# Minibinder design against an alphaproteobacterial glutathione peroxidase

Target, a glutathione peroxidase from Alphaproteobacteria: MFTALNTSSSMSAEDLYDLSFNSIDGSQIYLSDFKDKTIVIVNTASFCGFTRQFSGLQNIWEKYKKDGLVVIGIPSNDFNQEAKTNAEVKEFCEINFDVDFVLSETSNVRGQNAHPLFKFLFNNLGPRSVPKWNFYKYIIDKHGVPVNYYSSVTGPESEKFIIAIENELYS

Starting binder, 64 residues: EEDEDLEGLGKPLPGMTKEQSIKKLKKQIKYHNREISKLESDDPDAIELTKIRNVLKRKLKKLQ

Backbone model:
């Protein structure tokens, strides 16, 4: 039996689709451009030990983009492992991992100054979803509703992450 | 299977000296210890942070 889960109207798709961020190239990107897509958000850092996950993220995006997957990397220096400029971050990711999924400008991903996208995620997924290290991953369904988060140690090509993505793409 | 990417953790950055790598690893371990101490020992976040911290400690020991 479905329950009255609709009591959290603040978790509506319109809240996500009212948000925007700046791409690493300086242009503004609106989340409303991704209506009807399954969205993966990842807080990243260029100099973290988990940077192999850039390649995994690129691989899953290439595999599933035609089926409606969007991958958005949000670089952050909140854990002191990022380059000082957006140009350096972009160059590092492109040269070392051939990343061509969406990257934002470097942003805060936790704390008082967290980007509104992350505040939206935390409001919907609870305080445990606040990233405690680089490469937390967040899945947002085709209706703009965050459905889960995954910590740094869950690789983007892991079985449980792939199953979660496919559930949102094909169910 | 969910820990498959841990092997790259703690690798020195290109151009970084051994001493710089040791200093970076010590800072990262200190950070993780602090975050772990804020959580209950059976908290899934504490378990995952501990996995990361333990890899960093092993890498630090190899450099010293």
């Amino acid at each position: 039996m479905f329950t009255a889960l609709n009591t959290s109207s603040s978790m509506s798709a319109e809240d996500l689709y009212d948000l925007s961020f700046n791409s690493i190239d300086g242009s503004q990107i609106y989340l409303s451009d991704f209506k009807d897509k399954t969205i993966v958000i990842v807080n990243t850092a260029s100099f973290c030990g988990f940077t192999r996950q850039f390649s995994g993220l690129q691989n899953i995006w290439e595999k599933y983009k035609k089926d409606g997957l969007v991958v958005i990397g949000i670089p952050s220096n909140d854990f002191n492992q990022e380059a000082k400029t957006n140009a350096e971050v972009k160059e590092f990711c492109e040269i070392n991992f051939d990343v061509d999924f969406v990257l934002s400008e470097t942003s805060n991903v936790r704390g008082q100054n967290a980007h509104p996208l992350f505040k939206f995620l935390f409001n919907n997924l609870g305080p445990r979803s606040v990233p405690k290290w680089n490469f937390y991953k967040y899945i947002i369904d085709k209706h703009g509703v965050p459905v889960n988060y995954y910590s740094s140690v869950t690789g983007p090509e892991s079985e449980k992450f792939i199953i979660a993505i496919e559930n949102e793409l094909y169910s | 299977e969910e820990d498959e990417d841990l092997e790259g953790l703690g690798k020195p950055l290109p151009g970084m000296t051994k001493e710089q790598s040791i200093k970076k690893l010590k800072k990262q371990i200190k950070y993780h210890n602090r975050e772990i101490s804020k959580l209950e020992s059976d908290d899934p976040d504490a378990i995952e942070l501990t996995k990361i911290r333990n890899v960093l400690k092993r890498k630090l020991k190899k450099l010293q």

The target site combines exposed aromatic residues (Phe47, Phe50, Phe79, Trp133), positive side chains (Arg52, Arg110, Arg128, Lys132) and a loop containing Ser151 and Val153. The binder starts with helix 1 and the following loop near Phe50 and Phe47, helix 2 along Trp133, and helix 3 against Lys132 and Val153.

All structures and outcomes here reflect how a computational model sees the interface, and none comes from an experiment. Each design edits the binder and is compared with the parent, the best sequence up to that point.

## 1. p.Asp45Trp

With p.Asp45Trp, predicted binding is far weaker. The parent's Asp45, in helix 3, forms a salt bridge with target Lys132. Tryptophan removes the charge and adds a bulky ring, probably a poor match for this polar spot, though the model finds no reliable pose to confirm that. The edit is dropped.

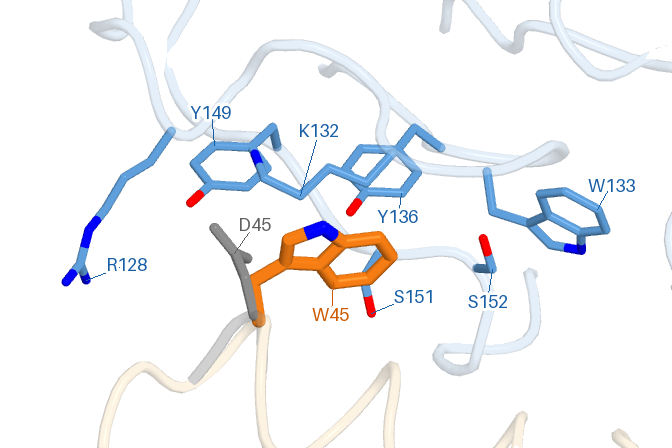
The p.Asp45Trp variant is laid onto the parent's pose near target Arg128, Lys132 and Tyr149, with the old side chain gray, the new one orange and target residues blue. Only one of the repeated predictions is pictured each time, with dashes for its possible hydrogen bonds; the description keeps to bonds found in a majority of the models.

## 2. p.Glu48Asp

The p.Glu48Asp edit is predicted to improve binding greatly. In helix 3, Glu48 rests against target Val153. Aspartate keeps that contact and also touches and hydrogen-bonds to Ser151, suggesting that a shorter side chain fits this loop better. Binder Glu4 also gains contacts with target Phe50, Gln53 and the Val153 backbone. This design becomes the parent.

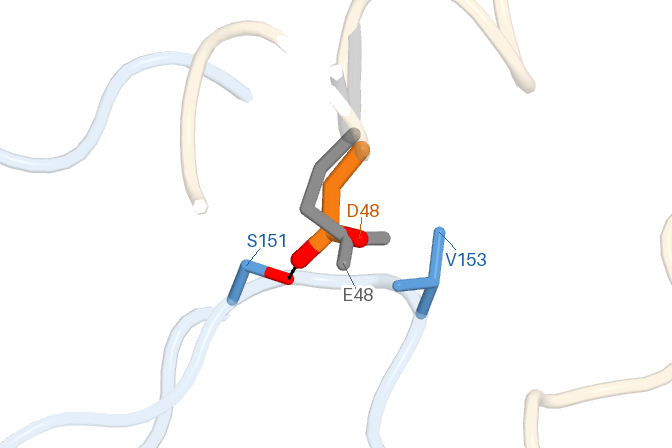
The p.Glu48Asp edit is shown beside target Ser151 and Val153.

## 3. p.Lys24Leu

Predicted binding weakens with p.Lys24Leu. In this parent, Lys24 of helix 2 only grazes target Gln81, and leucine makes no lasting contact. Binder Pro14 gains a contact with target Phe47, while binder Asp45 loses a hydrogen bond to Tyr149. A long, polar side chain may suit position 24, but the local contacts explain little. Lys24 stays.

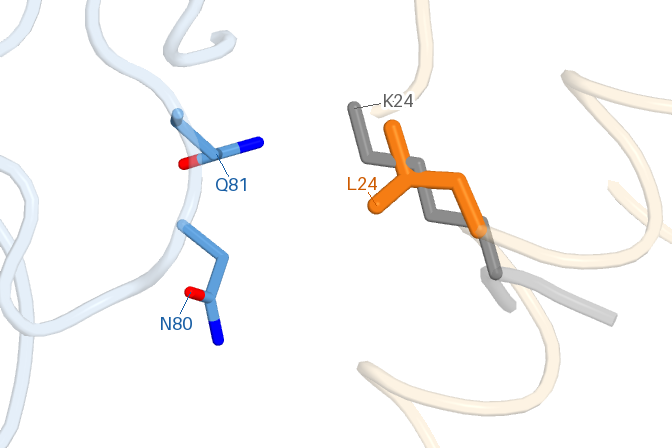
The p.Lys24Leu edit is shown with target Asn80 and Gln81.

## 4. p.Asp45Val

The p.Asp45Val edit is predicted to impair binding. Binder Asp45 pairs with target Lys132 and accepts a hydrogen bond from Tyr149. Valine can do neither and merely brushes Lys132 and Tyr136. Since valine is small, the missing carboxylate is a likelier cause than crowding. The parent is kept.

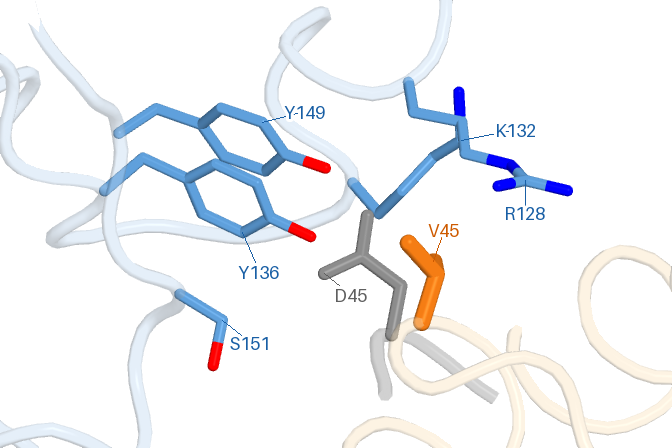
The p.Asp45Val edit is shown among target Lys132, Tyr136 and Tyr149.

## 5. p.Glu2Val and p.Glu35Asp

Together, p.Glu2Val and p.Glu35Asp make predicted binding much weaker. The parent's Glu2, in helix 1, lies near the similarly charged target Glu159, while Glu35, in helix 2, just reaches target Arg110. The variant has no dependable pose, and these marginal contacts do not explain so large a loss. Neither edit is retained.

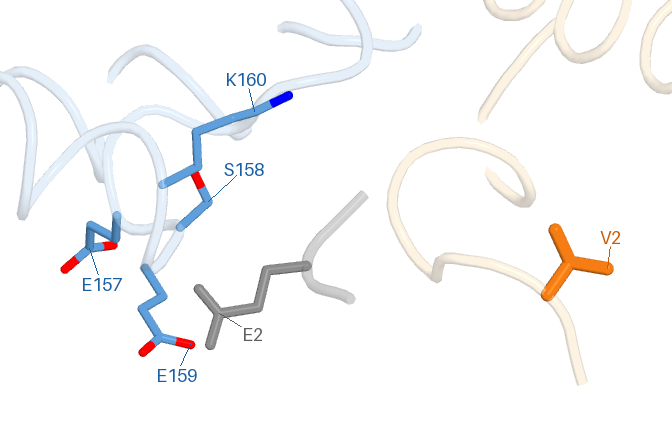
The p.Glu2Val edit, with the variant laid onto the parent's pose, is shown near target Ser158 and Glu159.

## 6. p.Asp5Gln and p.Tyr31His

Predicted binding is stronger with p.Asp5Gln and p.Tyr31His. In helix 1, Asp5 has a salt bridge to target Arg52. Glutamine instead lies against Phe50, Gln53, Val153 and Gly155 and hydrogen-bonds to Gln53, so a neutral amide may suit this partly nonpolar patch. Binder Glu4 loses its contacts there.

In helix 2, His31 preserves tyrosine's packing with target Phe79 and Trp133 and its hydrogen bond to the Lys132 backbone. The bond to Arg110 disappears, but binder Glu35 now forms a salt bridge with that arginine and touches Lys132. Binder Lys38 also ends up near Arg110. The edits' contributions cannot be separated, and both enter the parent.

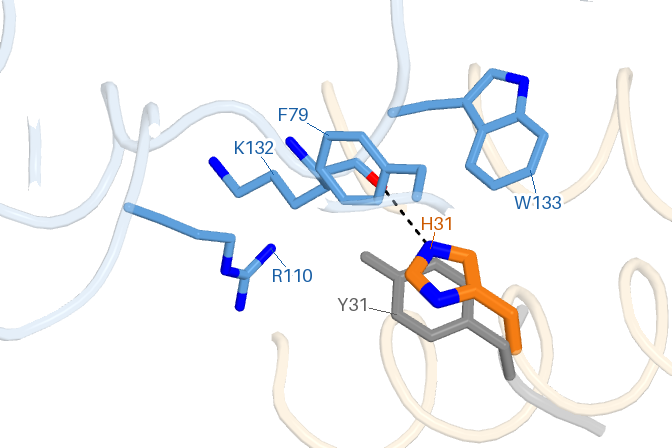
The p.Tyr31His edit is shown with target Phe79, Arg110, Lys132 and Trp133.

## 7. p.Leu13Arg

The p.Leu13Arg edit leaves predicted binding about the same. Both residues, in the loop after helix 1, lean on target Phe47. The hydrocarbon stem of arginine can plausibly stand in for leucine against the ring. The parent keeps Leu13.

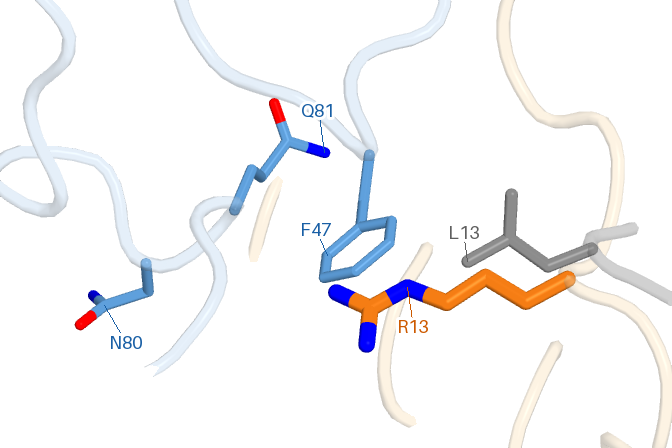
The p.Leu13Arg edit is shown beside target Phe47, Asn80 and Gln81.

## 8. p.Glu1Arg

Predicted binding hardly changes with p.Glu1Arg. The binder's terminal Glu1 touches target Ser158 and hydrogen-bonds to the Glu159 backbone, despite the nearby negative charge. Arginine finds no stable partner, and binder Gln5 loses its packing with Gln53, Val153 and Gly155. These contacts seem dispensable, or their loss is offset by reduced repulsion. The edit is not adopted.

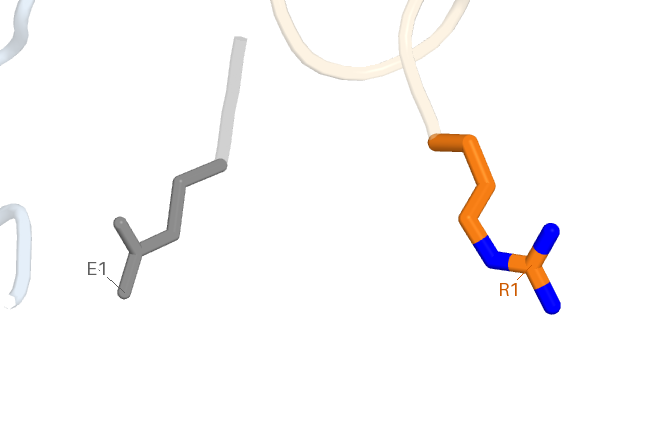
The p.Glu1Arg edit is shown with the old binder laid onto the new pose and no target residue close enough to draw.

## 9. p.Leu9Val

The p.Leu9Val edit is predicted to improve binding. In the loop after helix 1, Leu9 touches target Gly49 and Phe50, whereas valine touches only Phe50. The smaller hydrophobic group may sit more comfortably, although the contacts alone do not account for the gain. Val9 is carried forward.

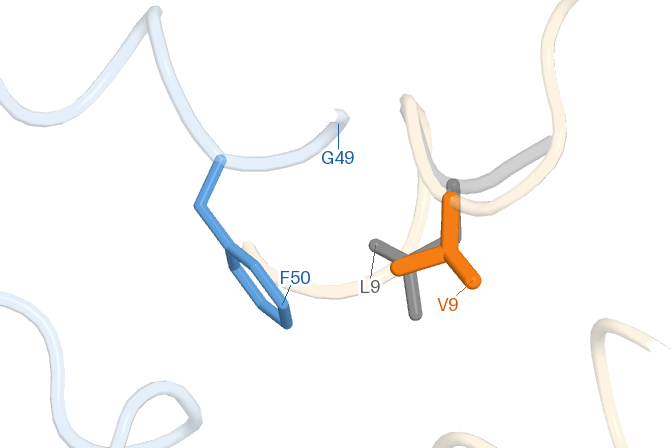
The p.Leu9Val edit is shown against target Gly49 and Phe50.

## 10. p.Glu4Ile, p.Glu35Arg and p.Glu40Leu

Combining p.Glu4Ile, p.Glu35Arg and p.Glu40Leu is predicted to impair binding severely. In the parent, Glu4 only skims target Arg52, loop residue Glu40 has no regular partner, and Glu35 pairs with Arg110 beside Lys132. Placing arginine next to those positive residues is a plausible cause, but with three edits and no trustworthy pose it remains a guess. All three are discarded.

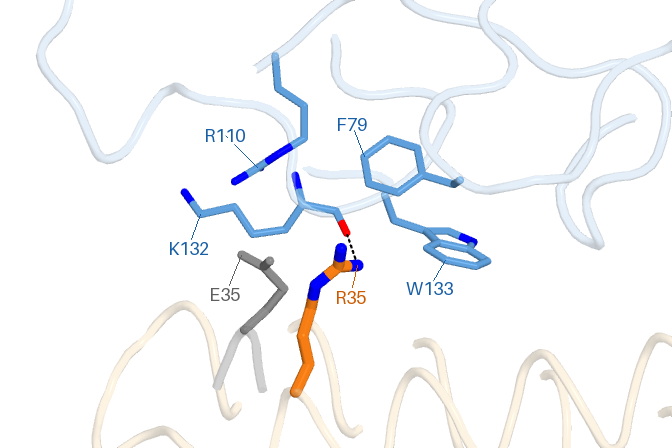
The p.Glu35Arg edit is shown with target Phe79, Arg110, Lys132 and Trp133.

## 11. p.Leu49Glu

With p.Leu49Glu, predicted binding is essentially unchanged. This helix 3 position lies against target Lys132 as either residue, and the new acid forms no salt bridge. Binder Leu39 gains a Lys132 contact, while binder Asp45 switches from target Tyr136 to Tyr149. The rearrangement appears to be an even trade, and Leu49 stays.

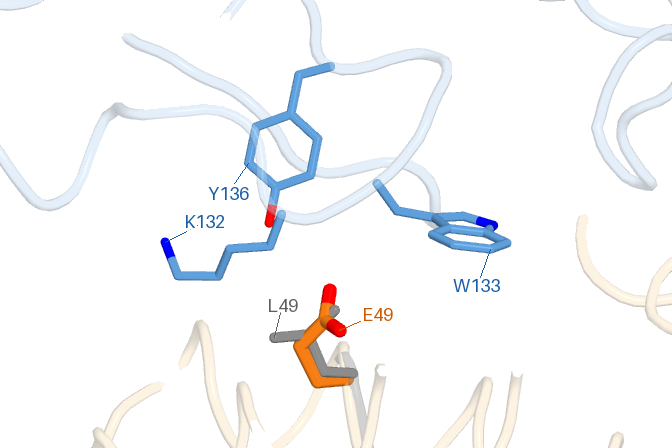
The p.Leu49Glu edit is shown near target Lys132, Trp133 and Tyr136.

## 12. p.Asp45Glu

The p.Asp45Glu edit has little effect on predicted binding. Like the parent's aspartate, glutamate forms a salt bridge with target Lys132 and a hydrogen bond with Tyr136, and it also reaches Tyr149. Given the tryptophan and valine results, the acidic group seems to matter more than its reach. The parent is unchanged.

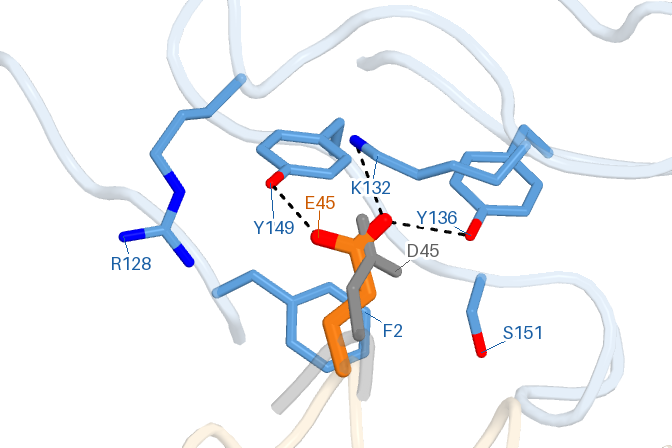
The p.Asp45Glu edit is shown among target Lys132, Tyr136 and Tyr149.

## 13. p.Leu13Arg and p.Asp45Glu

Pairing p.Leu13Arg with p.Asp45Glu leaves predicted binding level with the parent's. Binder Arg13 takes over leucine's contact with target Phe47, and Glu45 adds Tyr149 to the existing partners Lys132 and Tyr136. Each behaves as it does alone, with no sign of cooperation, and neither is kept.

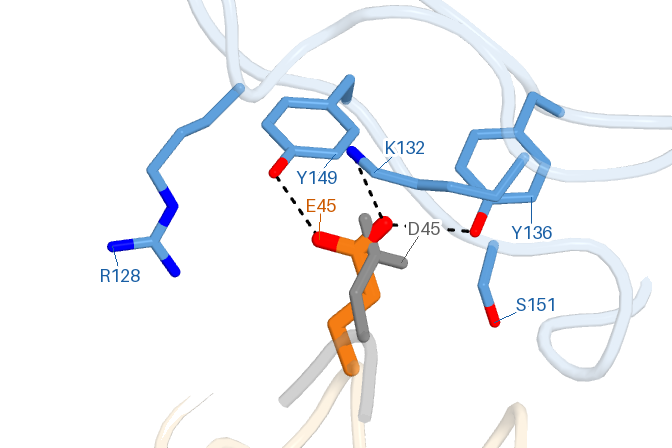
The p.Asp45Glu edit in the double variant is shown with target Lys132, Tyr136 and Tyr149.

## 14. p.Lys38Asn

Predicted binding stays much the same with p.Lys38Asn. Lys38, in helix 2, sits near the positive target Arg110, while asparagine has no persistent contact. Binder Asp42 gains a salt bridge to target Arg128, and binder Asp43 packs against that arginine. The removed repulsion is probably mild, and Lys38 remains.

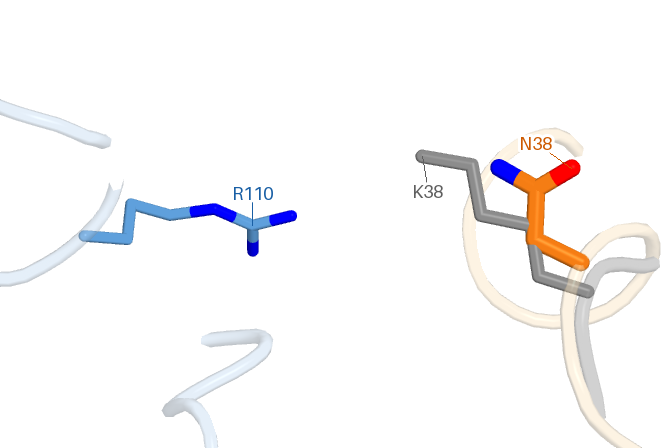
The p.Lys38Asn edit is shown near target Arg110.

## 15. p.Lys24Arg, p.Gln28Glu and p.Asp48Pro

As a group, p.Lys24Arg, p.Gln28Glu and p.Asp48Pro strengthen predicted binding. In helix 2, Lys24 only brushes target Phe47 and Gln81, whereas arginine hydrogen-bonds to the Phe47 backbone. Glu28 keeps glutamine's contact with Trp133 and adds a hydrogen bond to Gln81.

In helix 3, Pro48 gives up aspartate's hydrogen bond to target Ser151 but still sits against Ser151 and Val153, consistent with a preference for compact residues. Binder Asp45 trades Lys132 and Tyr136 for Tyr149. No single edit can be credited, and all three pass into the parent.

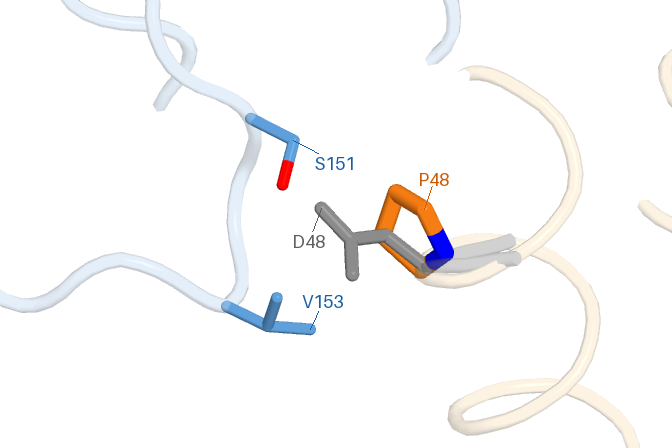
The p.Asp48Pro edit is shown against target Ser151 and Val153.

## 16. p.Glu7Gln

The p.Glu7Gln edit makes no appreciable difference to predicted binding. In helix 1, Glu7 makes glancing contact with target Arg52, and glutamine forms a hydrogen bond to it. That bond may simply compensate for the lost charge attraction. The parent keeps Glu7.

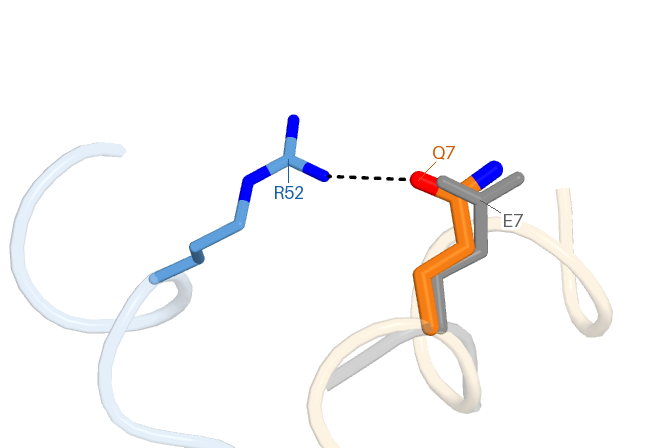
The p.Glu7Gln edit is shown beside target Arg52.

## 17. p.Glu4Asp, p.Arg24Ala and p.Glu28Thr

Predicted binding is weaker with p.Glu4Asp, p.Arg24Ala and p.Glu28Thr. Binder position 4 has no consistent target contact before or after. Ala24 loses the hydrogen bond to the target's Phe47 backbone, and Thr28 loses the one to Gln81 while still touching Trp133. The shortened helix 2 side chains are the likely cause, though neither is isolated. The edits are dropped.

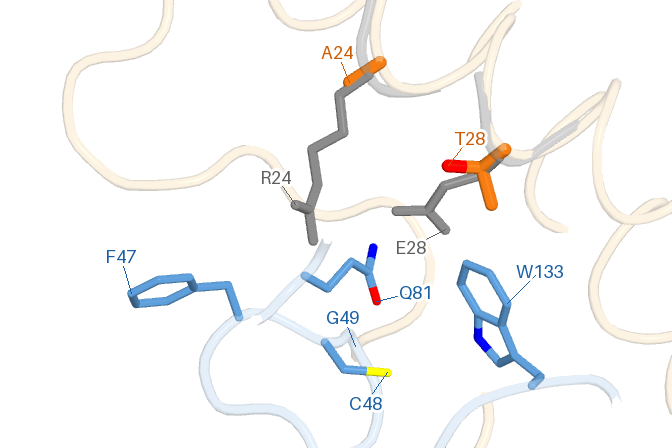
The p.Glu28Thr and p.Arg24Ala edits are shown with target Phe47, Gln81 and Trp133.

## 18. p.Gln5Arg, p.Leu13Phe and p.Glu28Val

The combination of p.Gln5Arg, p.Leu13Phe and p.Glu28Val makes predicted binding far weaker. Arg5 loses glutamine's contacts around target Phe50 and Gln53 and brings positive charge near Arg52, while binder Glu4 takes up the vacated patch. Phe13 still touches target Phe47, and Val28 keeps Trp133 but loses the Gln81 hydrogen bond. Binder Asp45 also loses Tyr149. Repulsion and lost polar contacts may both contribute, and the parent stands.

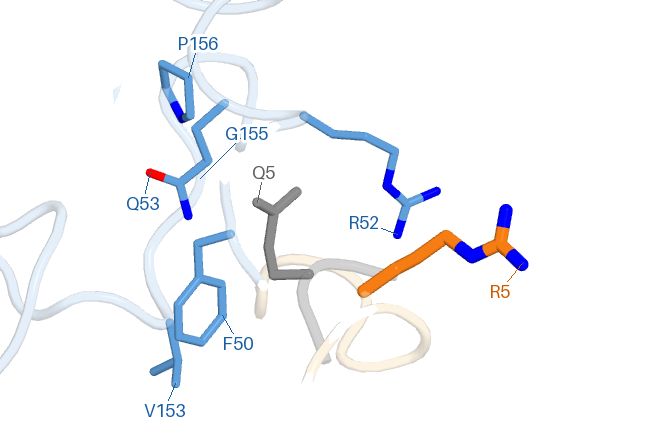
The p.Gln5Arg edit is shown among target Phe50, Arg52, Gln53 and Val153.

## 19. p.Glu35Ile and p.Leu49Lys

Together, p.Glu35Ile and p.Leu49Lys are predicted to impair binding greatly. The parent's Glu35 pairs with target Arg110, and both Glu35 and Leu49 touch Lys132. The edits remove an acid and add a positive charge beside this basic patch. Either could be responsible, and no credible pose emerges. Neither is carried forward.

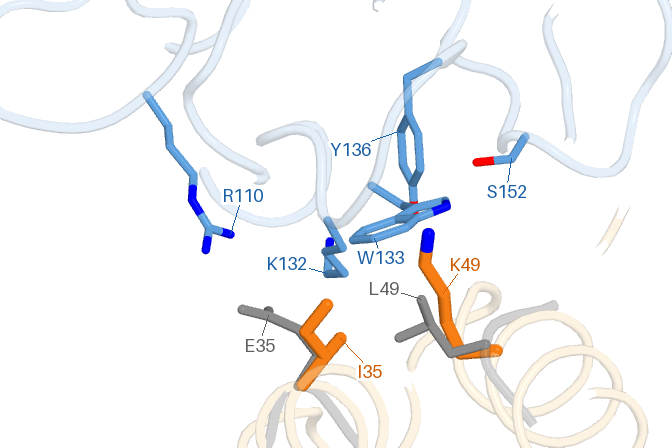
The p.Leu49Lys and p.Glu35Ile edits, with the variant laid onto the parent's pose, are shown near target Arg110 and Lys132.

## The best design

Design 15 is the best overall: EEDEQLEGVGKPLPGMTKEQSIKRLKKEIKHHNREISKLESDDPDAIPLTKIRNVLKRKLKKLQ

It differs from the start by p.Asp5Gln, p.Leu9Val, p.Lys24Arg, p.Gln28Glu, p.Tyr31His and p.Glu48Pro, the last reached through aspartate. Its predicted binding is far stronger than the starting binder's, and the interface is modelled with confidence.

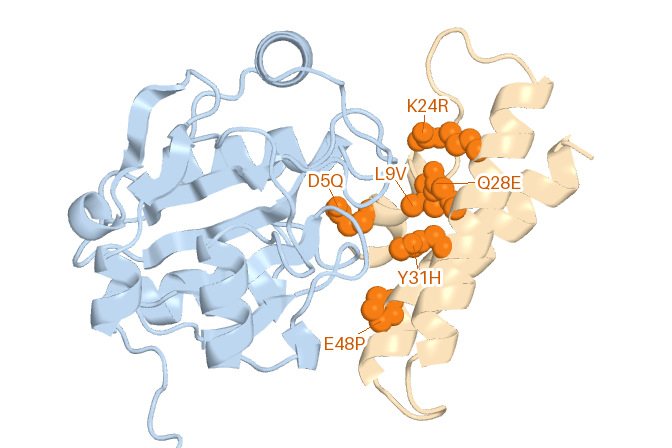
The final complex shows the target in pale blue, the binder in pale orange and side chains that differ from the start as orange spheres.

## What this target wants from a binder

The predictions favor nonpolar cover for the target's exposed hydrophobic residues. Binder Leu6, Val9 and Ile52 meet Phe50, with valine preferred over leucine at 9. His31 and His32 lie against Trp133, and His31 also touches Phe79. Position 48 does best with a compact residue, aspartate or proline, against Ser151 and Val153.

They also favor acids facing the basic patch. Binder Glu35 pairs with target Arg110, and Asp43 and Asp45 pair with Arg128 in the best design. Position 45 accepts either acid, but tryptophan and valine weaken predicted binding. Every design that replaces Glu35 fares far worse, even with aspartate, although each includes other edits.

Long polar side chains appear useful at binder positions 5, 24 and 28, where glutamine, arginine and glutamate hydrogen-bond to target Gln53, the Phe47 backbone and Gln81, respectively. This evidence comes mostly from combined edits, as does the case for avoiding positive charge at 5, 35 and 49 and short side chains at 24 and 28. Positions 1, 7, 13 and 38 tolerate the single edits tried, and an extra hydrogen bond alone does not guarantee stronger predicted binding.